# Side-chain replacements in a nanobody against the alkene monooxygenase gamma subunit

The target was the gamma subunit of the oxygenase component of a bacterial alkene monooxygenase system: MSLFPIVGRFVGDFVPHLVAVDTSDTIDQIAEKVAVHTVGRRLPPDPTATGYEVLLDGETLDGGATLEAIMTKREMLPLQWFDVRFKK

The starting binder was a nanobody (VHH): QVQLVETGGGLVQPGGSLRLSCTASGFISDDSLMNWVRQAPGKGLEWLSGWSTFDGTISYADSVKGRFTISRDNAKNTLYLQMNSLQPDDTAVYFCARLDFWRSGGRISYKRYWGQGTQVTVSS

The two are predicted to dock like this:
């Protein structure tokens, strides 16, 4: 369990955010930590959405996976960019 | 090309203070997430503090909150880390890191830059 800084940008927002997450967070938990900066502020909630998707280098991540599990499979430095969007 | 150079590291006794500097040169963005990160011997990278130029947000890791202060001088393109009440566990190589970003035509481009690091040793 470790603090890890990411850069999160919600798709449709033009503002990336520095977000401190825990390496034990699931991808879904990270999505919430990013979304709170945009949804209900610069973008409205989407009532048709079933959740969020998180993309790393254009690839959708498993929402149930932990960040540390993903970090085991690939090199990841602090300030890794994640895109987050509504799941439809 | 962008270069980040950290200075101000050294040997200090427990309870002491140091001020680290990180000077950026080259073509850098006005829109940046600027950070301090350290790596203790035999350990992974630990994020310490960050500053967003976009909204002015400053954040700190719990392990350094209250002891470390991030600041900057825009005229000199320099980011600072004031470190007080240093303890042996603060011994590490300290890096500055930037994520610069640019907005064009509804797209965002970004680039990450890392300095070479500066050694901080806290020992009696």

The site was a largely hydrophobic surface of strands and loops. In the starting model, the binder's CDR1 and CDR2 reached target V7, V15, L18 and L79, while CDR3 covered a patch that included target F14, P16, L79 and W81. Framework residues L45, W47 and W114 extended the interface to target L3, P5, L77 and P78. Numbering is sequential along each chain and follows no antibody scheme.

All structures and outcomes here came from prediction, and none was measured. Each trial was compared with the parent sequence, meaning the best design up to that point.

## Trial 1: G to V at position 50, R to V at 103, Y to V at 110

Putting valine at binder positions 50, 103 and 110 reduced predicted binding. In the parent sequence, G50 had grazed target L18, R103 had lain against target F14 and hydrogen-bonded to its backbone, and Y110 had rested on target W81. The variant could not be placed reliably, and the loss could not be assigned to any one replacement.

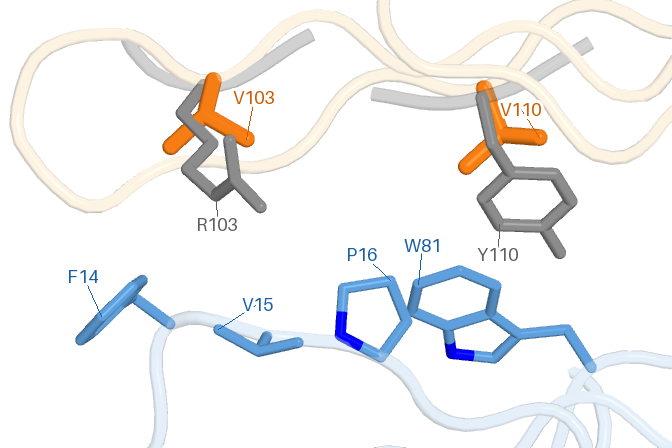
R to V at position 103 and Y to V at 110 near target F14, V15, P16 and W81, with old side chains gray, new ones orange and target residues blue. These views use one predicted model apiece and draw its polar contacts as dashes; the discussion ignores those that don't recur across predictions.

## Trial 2: Y to E at position 110

Y to E at position 110, made alone, scored below the parent sequence. The model gave no dependable position for the glutamate, but exchanging an aromatic ring for a carboxylate probably deprived target W81 of a suitable packing partner.

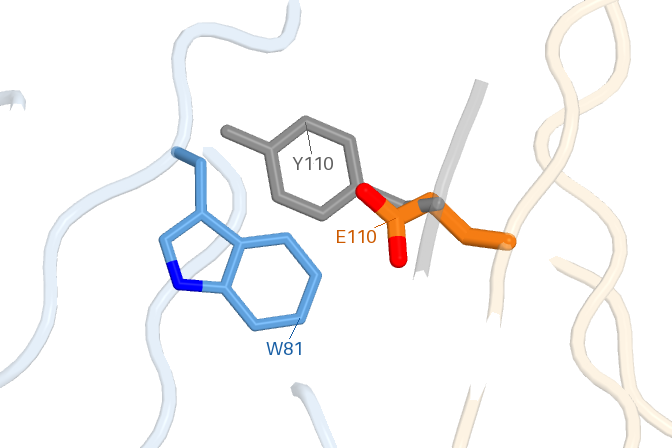
Y to E at position 110, beside target W81.

## Trial 3: I to V at position 108, Y to G at 110, R to K at 112

Computed binding went down with valine at 108, glycine at 110 and lysine at 112. Binder I108 had touched target R9, F14 and W81, Y110 had also met W81, and R112 had leaned on target L79. All three replacements shortened side chains and may have thinned the CDR3 surface, although the new pose was uncertain and their effects were inseparable.

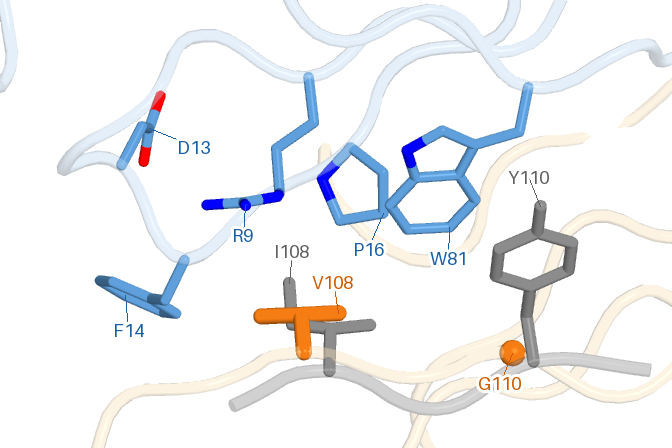
I to V at position 108 and Y to G at 110, with target R9, D13, F14, P16 and W81.

## Trial 4: L to M at position 99

L to M at position 99 was inferior by the score, so the starting design remained the parent sequence. This CDR3 leucine had sat among target V7, L79 and W81. Methionine is also hydrophobic but reaches farther, and it may have been hard to accommodate there. No trustworthy pose was available to check that idea.

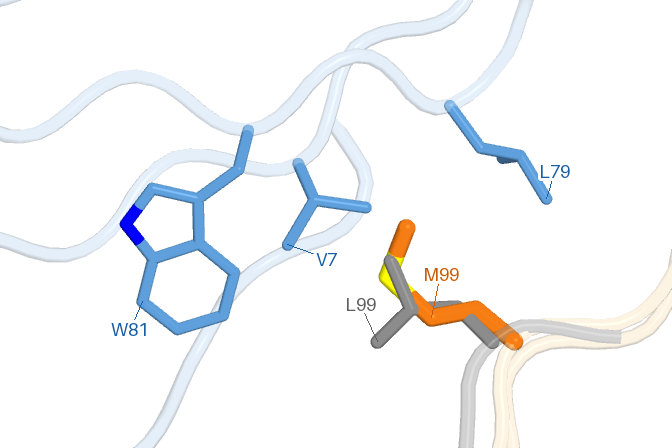
L to M at position 99, among target V7, L79 and W81.

## Trial 5: L to F at position 33

L to F at position 33 greatly improved predicted binding and was carried forward. The CDR1 leucine had contacted target V7 and L18. Phenylalanine kept both and extended to P16 and H17, suggesting that its broad, nonpolar ring covered this stretch more completely. Elsewhere, binder W47 gained a backbone-to-backbone hydrogen bond with target L3, while binder N35 lost contact with target L79.

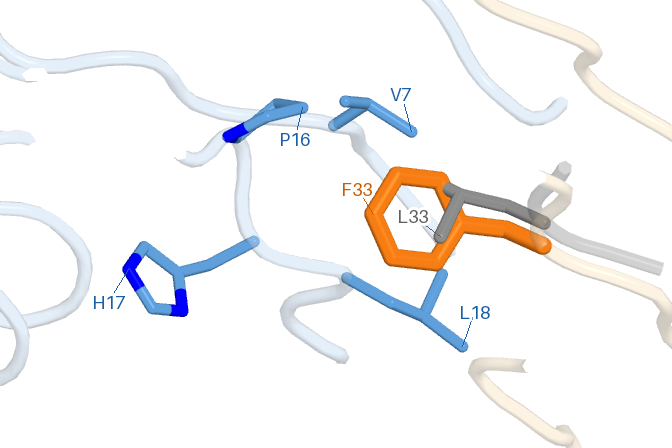
L to F at position 33, with target V7, P16, H17 and L18.

## Trial 6: F to I at position 33

With F to I at position 33, computed binding fell, and phenylalanine stayed. Isoleucine reached target V7, P16 and L18 but missed H17, and the hydrogen bond between binder W47 and target L3 disappeared. New contacts from binder N35 to target L79 and binder F54 to target F14 did not compensate. Hydrophobicity alone seemed insufficient without the ring's size and shape.

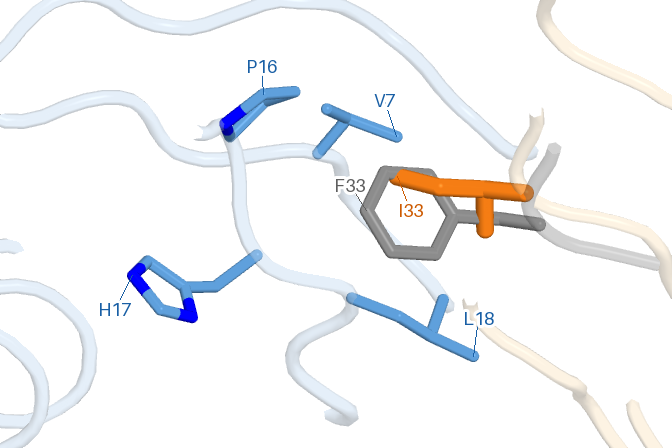
F to I at position 33, with target V7, P16, H17 and L18.

## Trial 7: L to A at position 99

L to A at position 99 scored above the parent sequence and was kept. Alanine retained the contact with target L79 but gave up V7 and W81. Binder F101 now reached target V7, binder F54 met target P16, and binder W47 met target F4, although binder I108 lost target F14. Together with the methionine result, this suggested that a small residue at 99 let its neighbours settle more closely on the target.

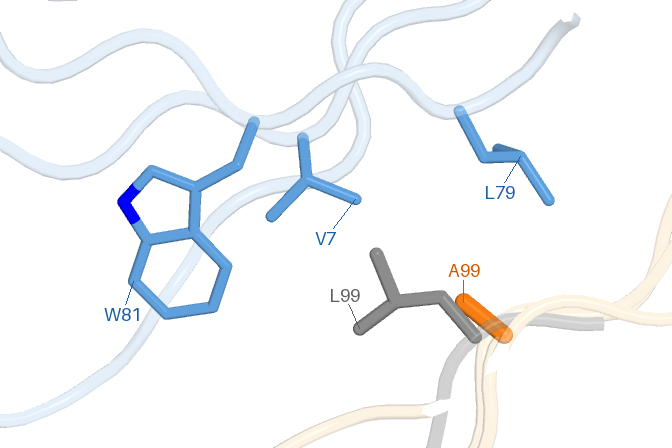
L to A at position 99, near target V7, L79 and W81.

## Trial 8: N to L at position 35

Predicted binding dropped sharply with N to L at position 35, which was discarded. In the parent sequence, this CDR1 asparagine touched target L18. Leucine added target P5 and L79, and binder F33 also reached L79. However, the hydrogen bonds from the backbones of binder L45 and W47 to target S2 and L3 were lost, as was the contact of W47 with target F4. The extra local packing may have come at the cost of shifting the framework.

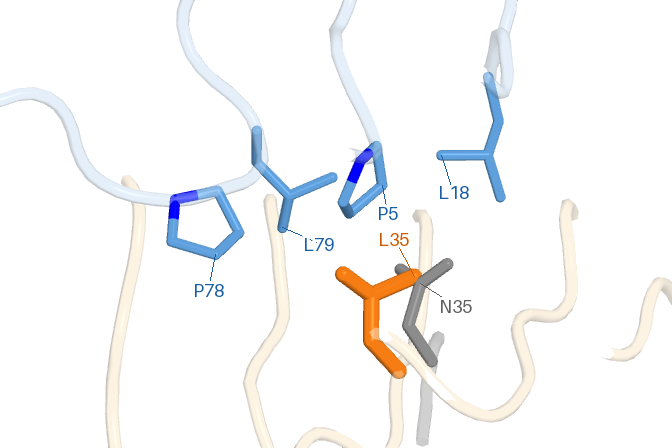
N to L at position 35, with target P5, L18, P78 and L79.

## Trial 9: G to M at position 50

G to M at position 50 scored far below the parent sequence. The CDR2 glycine had only brushed target L18, and the variant had no reliable bound arrangement. There was plausibly little room for a long side chain here. The valine in trial 1 was consistent with that reading, though it came with other replacements.

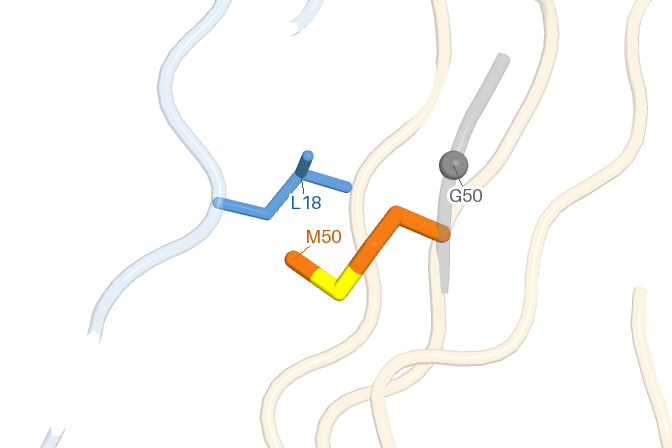
G to M at position 50, beside target L18.

## Trial 10: D to Q at position 55, A to T at 97, I to M at 108

Computed binding went up with glutamine at 55, threonine at 97 and methionine at 108, and all three entered the parent sequence. In CDR2, D55 had made no persistent contact, whereas Q55 hydrogen-bonded to the backbone of target P16 and lay against H17. In CDR3, A97 had skimmed target L79, and T97 skimmed both P78 and L79. Binder M108 contacted target P16 and W81, as the isoleucine had just before. The glutamine offered the most visible explanation, but no variant isolated its contribution.

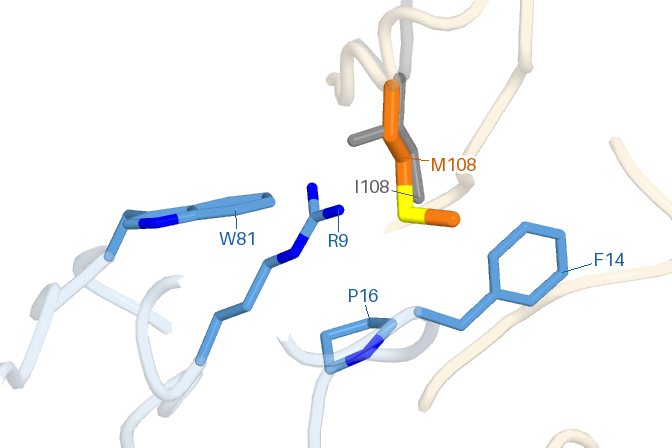
I to M at position 108, with target R9, F14, P16 and W81.

## Trial 11: R to L at position 112

R to L at position 112 strongly reduced predicted binding. By this stage the CDR3 arginine both rested on target L79 and hydrogen-bonded to the backbone of target L77 and P78. Leucine preserved the packing, but its side chain could not donate hydrogen bonds. Binder R103 also lost its bond to target F14. The arginine, which was retained, probably anchored the target loop through its guanidinium group.

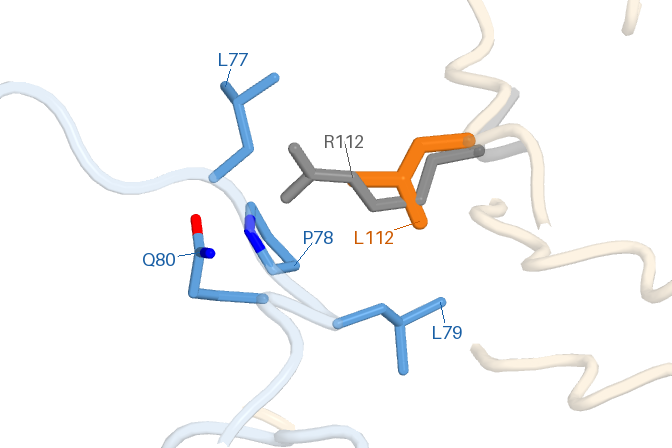
R to L at position 112, beside target L77, P78, L79 and Q80.

## Trial 12: R to I at position 103

R to I at position 103 left predicted binding essentially unchanged and was not adopted. The arginine's hydrogen bond to the backbone of target F14 vanished, and isoleucine found no lasting contact. That bond appeared dispensable, making its loss an unlikely main cause of the drop in trial 11.

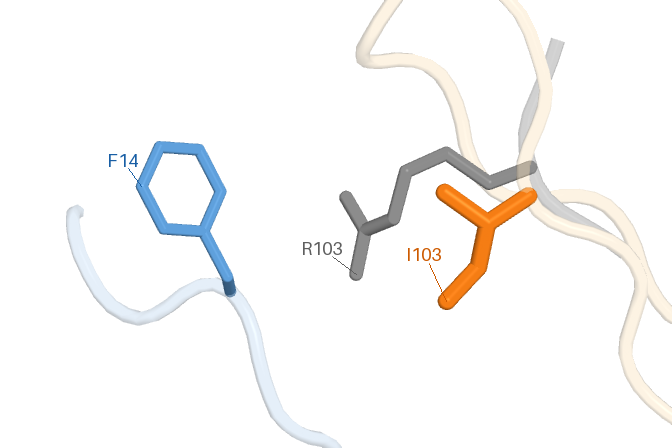
R to I at position 103, near target F14.

## Trial 13: N to H at position 35, F to I at 54, Y to M at 110

Histidine at 35, isoleucine at 54 and methionine at 110 together were far inferior by the score. Binder N35 had contacted target L18, and binder F54 had covered target V15 and P16. Binder Y110 by now lay against target V7 and W81 and hydrogen-bonded to the backbone of L79 and W81. The replacements put contacts in all three CDRs at risk, but the variant's pose was unresolved and no single cause could be identified.

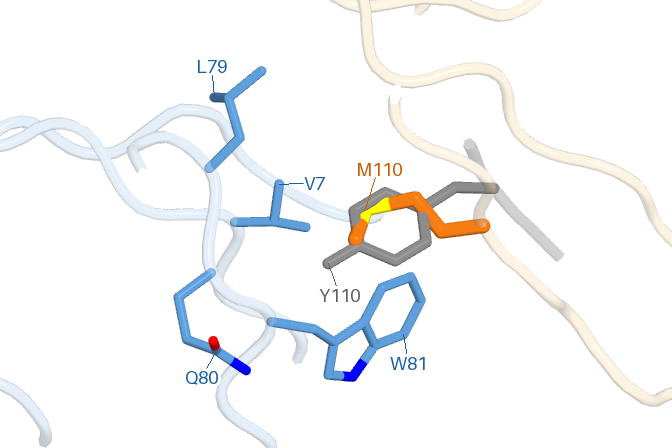
Y to M at position 110, with target V7, L79, Q80 and W81.

## Trial 14: Y to R at position 110

Computed binding fell steeply with Y to R at position 110. Arginine still touched target W81, but it lost target V7 and the hydrogen bonds to the backbone of L79 and W81. Like the earlier glutamate result, this suggested that a polar group alone was insufficient. Tyrosine's rigid ring probably both filled the space and positioned its hydroxyl against the target backbone.

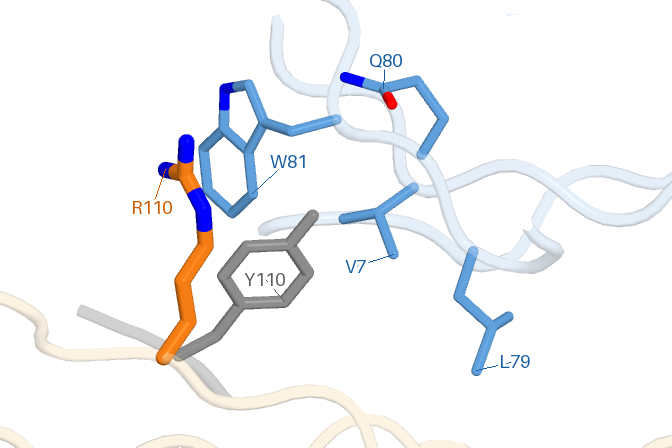
Y to R at position 110, with target V7, L79, Q80 and W81.

## Trial 15: S to D at position 52

S to D at position 52 scored about level with the parent sequence, which kept its serine. That CDR2 residue had scarcely reached target L18, whereas aspartate pressed against it and hydrogen-bonded to its backbone. Meanwhile, binder Q55 traded its bond to the target P16 backbone for one to H17. The added contacts brought no clear benefit, perhaps because stripping water from a carboxylate offset them.

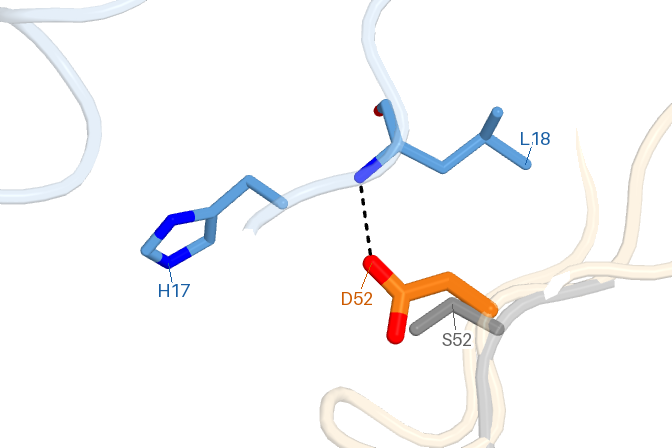
S to D at position 52, near target H17 and L18.

## Trial 16: F to Y at position 33

F to Y at position 33 greatly reduced predicted binding and was rejected. Tyrosine kept the ring's contacts with target V7, P16, H17 and L18 and added hydrogen bonds to the backbone of P16 and H17. However, binder Q55 lost both its bond to target P16 and its contact with H17, and binder F54 lost target V15. The hydroxyl may have competed with Q55 for the same stretch of backbone and displaced CDR2.

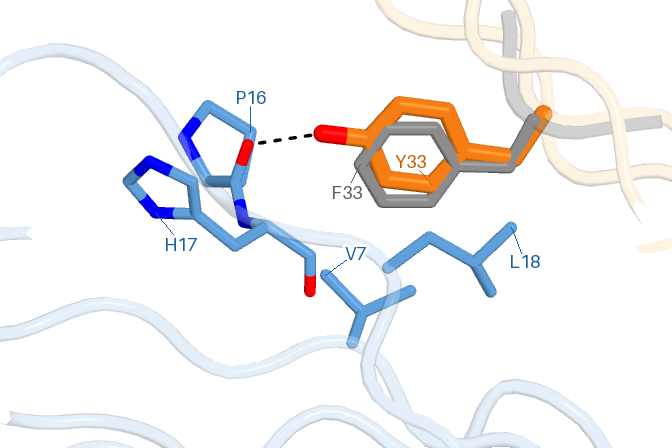
F to Y at position 33, with target V7, P16, H17 and L18.

## The final design and what the target favors

The best design was the one from trial 10, which scored far above the start and had a confidently predicted interface. It carried L to F at position 33, D to Q at 55, A to T at 97, L to A at 99 and I to M at 108.

Its sequence was: QVQLVETGGGLVQPGGSLRLSCTASGFISDDSFMNWVRQAPGKGLEWLSGWSTFQGTISYADSVKGRFTISRDNAKNTLYLQMNSLQPDDTAVYFCTRADFWRSGGRMSYKRYWGQGTQVTVSS

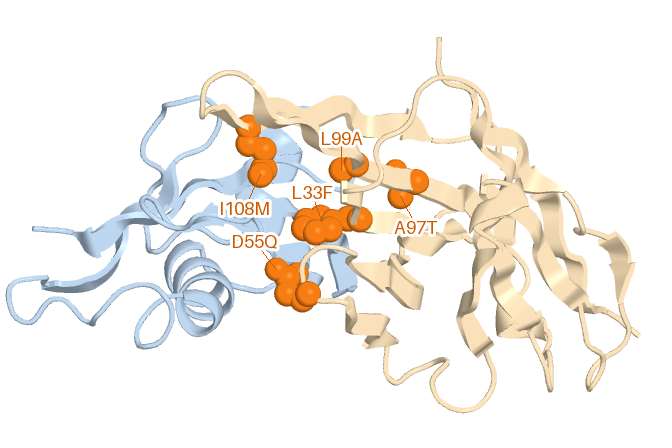
The whole final complex, with the target pale blue, the binder pale orange and side chains that differ from the start as orange spheres.

The predictions favored a binder that covered the target's hydrophobic side chains while hydrogen-bonding to its exposed backbone. The clearest preferences were phenylalanine at 33 against target V7 and P16 to L18, tyrosine at 110 against target W81 and the nearby backbone, and arginine at 112 reaching the backbone of target L77 and P78. Binder F54 and F101 added aromatic packing, and framework L45 and W47 engaged the target's N-terminal segment. Binder Q55, T97 and M108 were favored as a group, while positions 52 and 103 each tolerated the replacement tried alone.

The predictions also favored modest side chains among these anchors: alanine at 99, glycine at 50 and asparagine at 35. They argued against bulkier residues at those positions, a hydroxyl or a smaller aliphatic side chain at 33, and any new contact gained by loosening CDR2 or the framework from the target.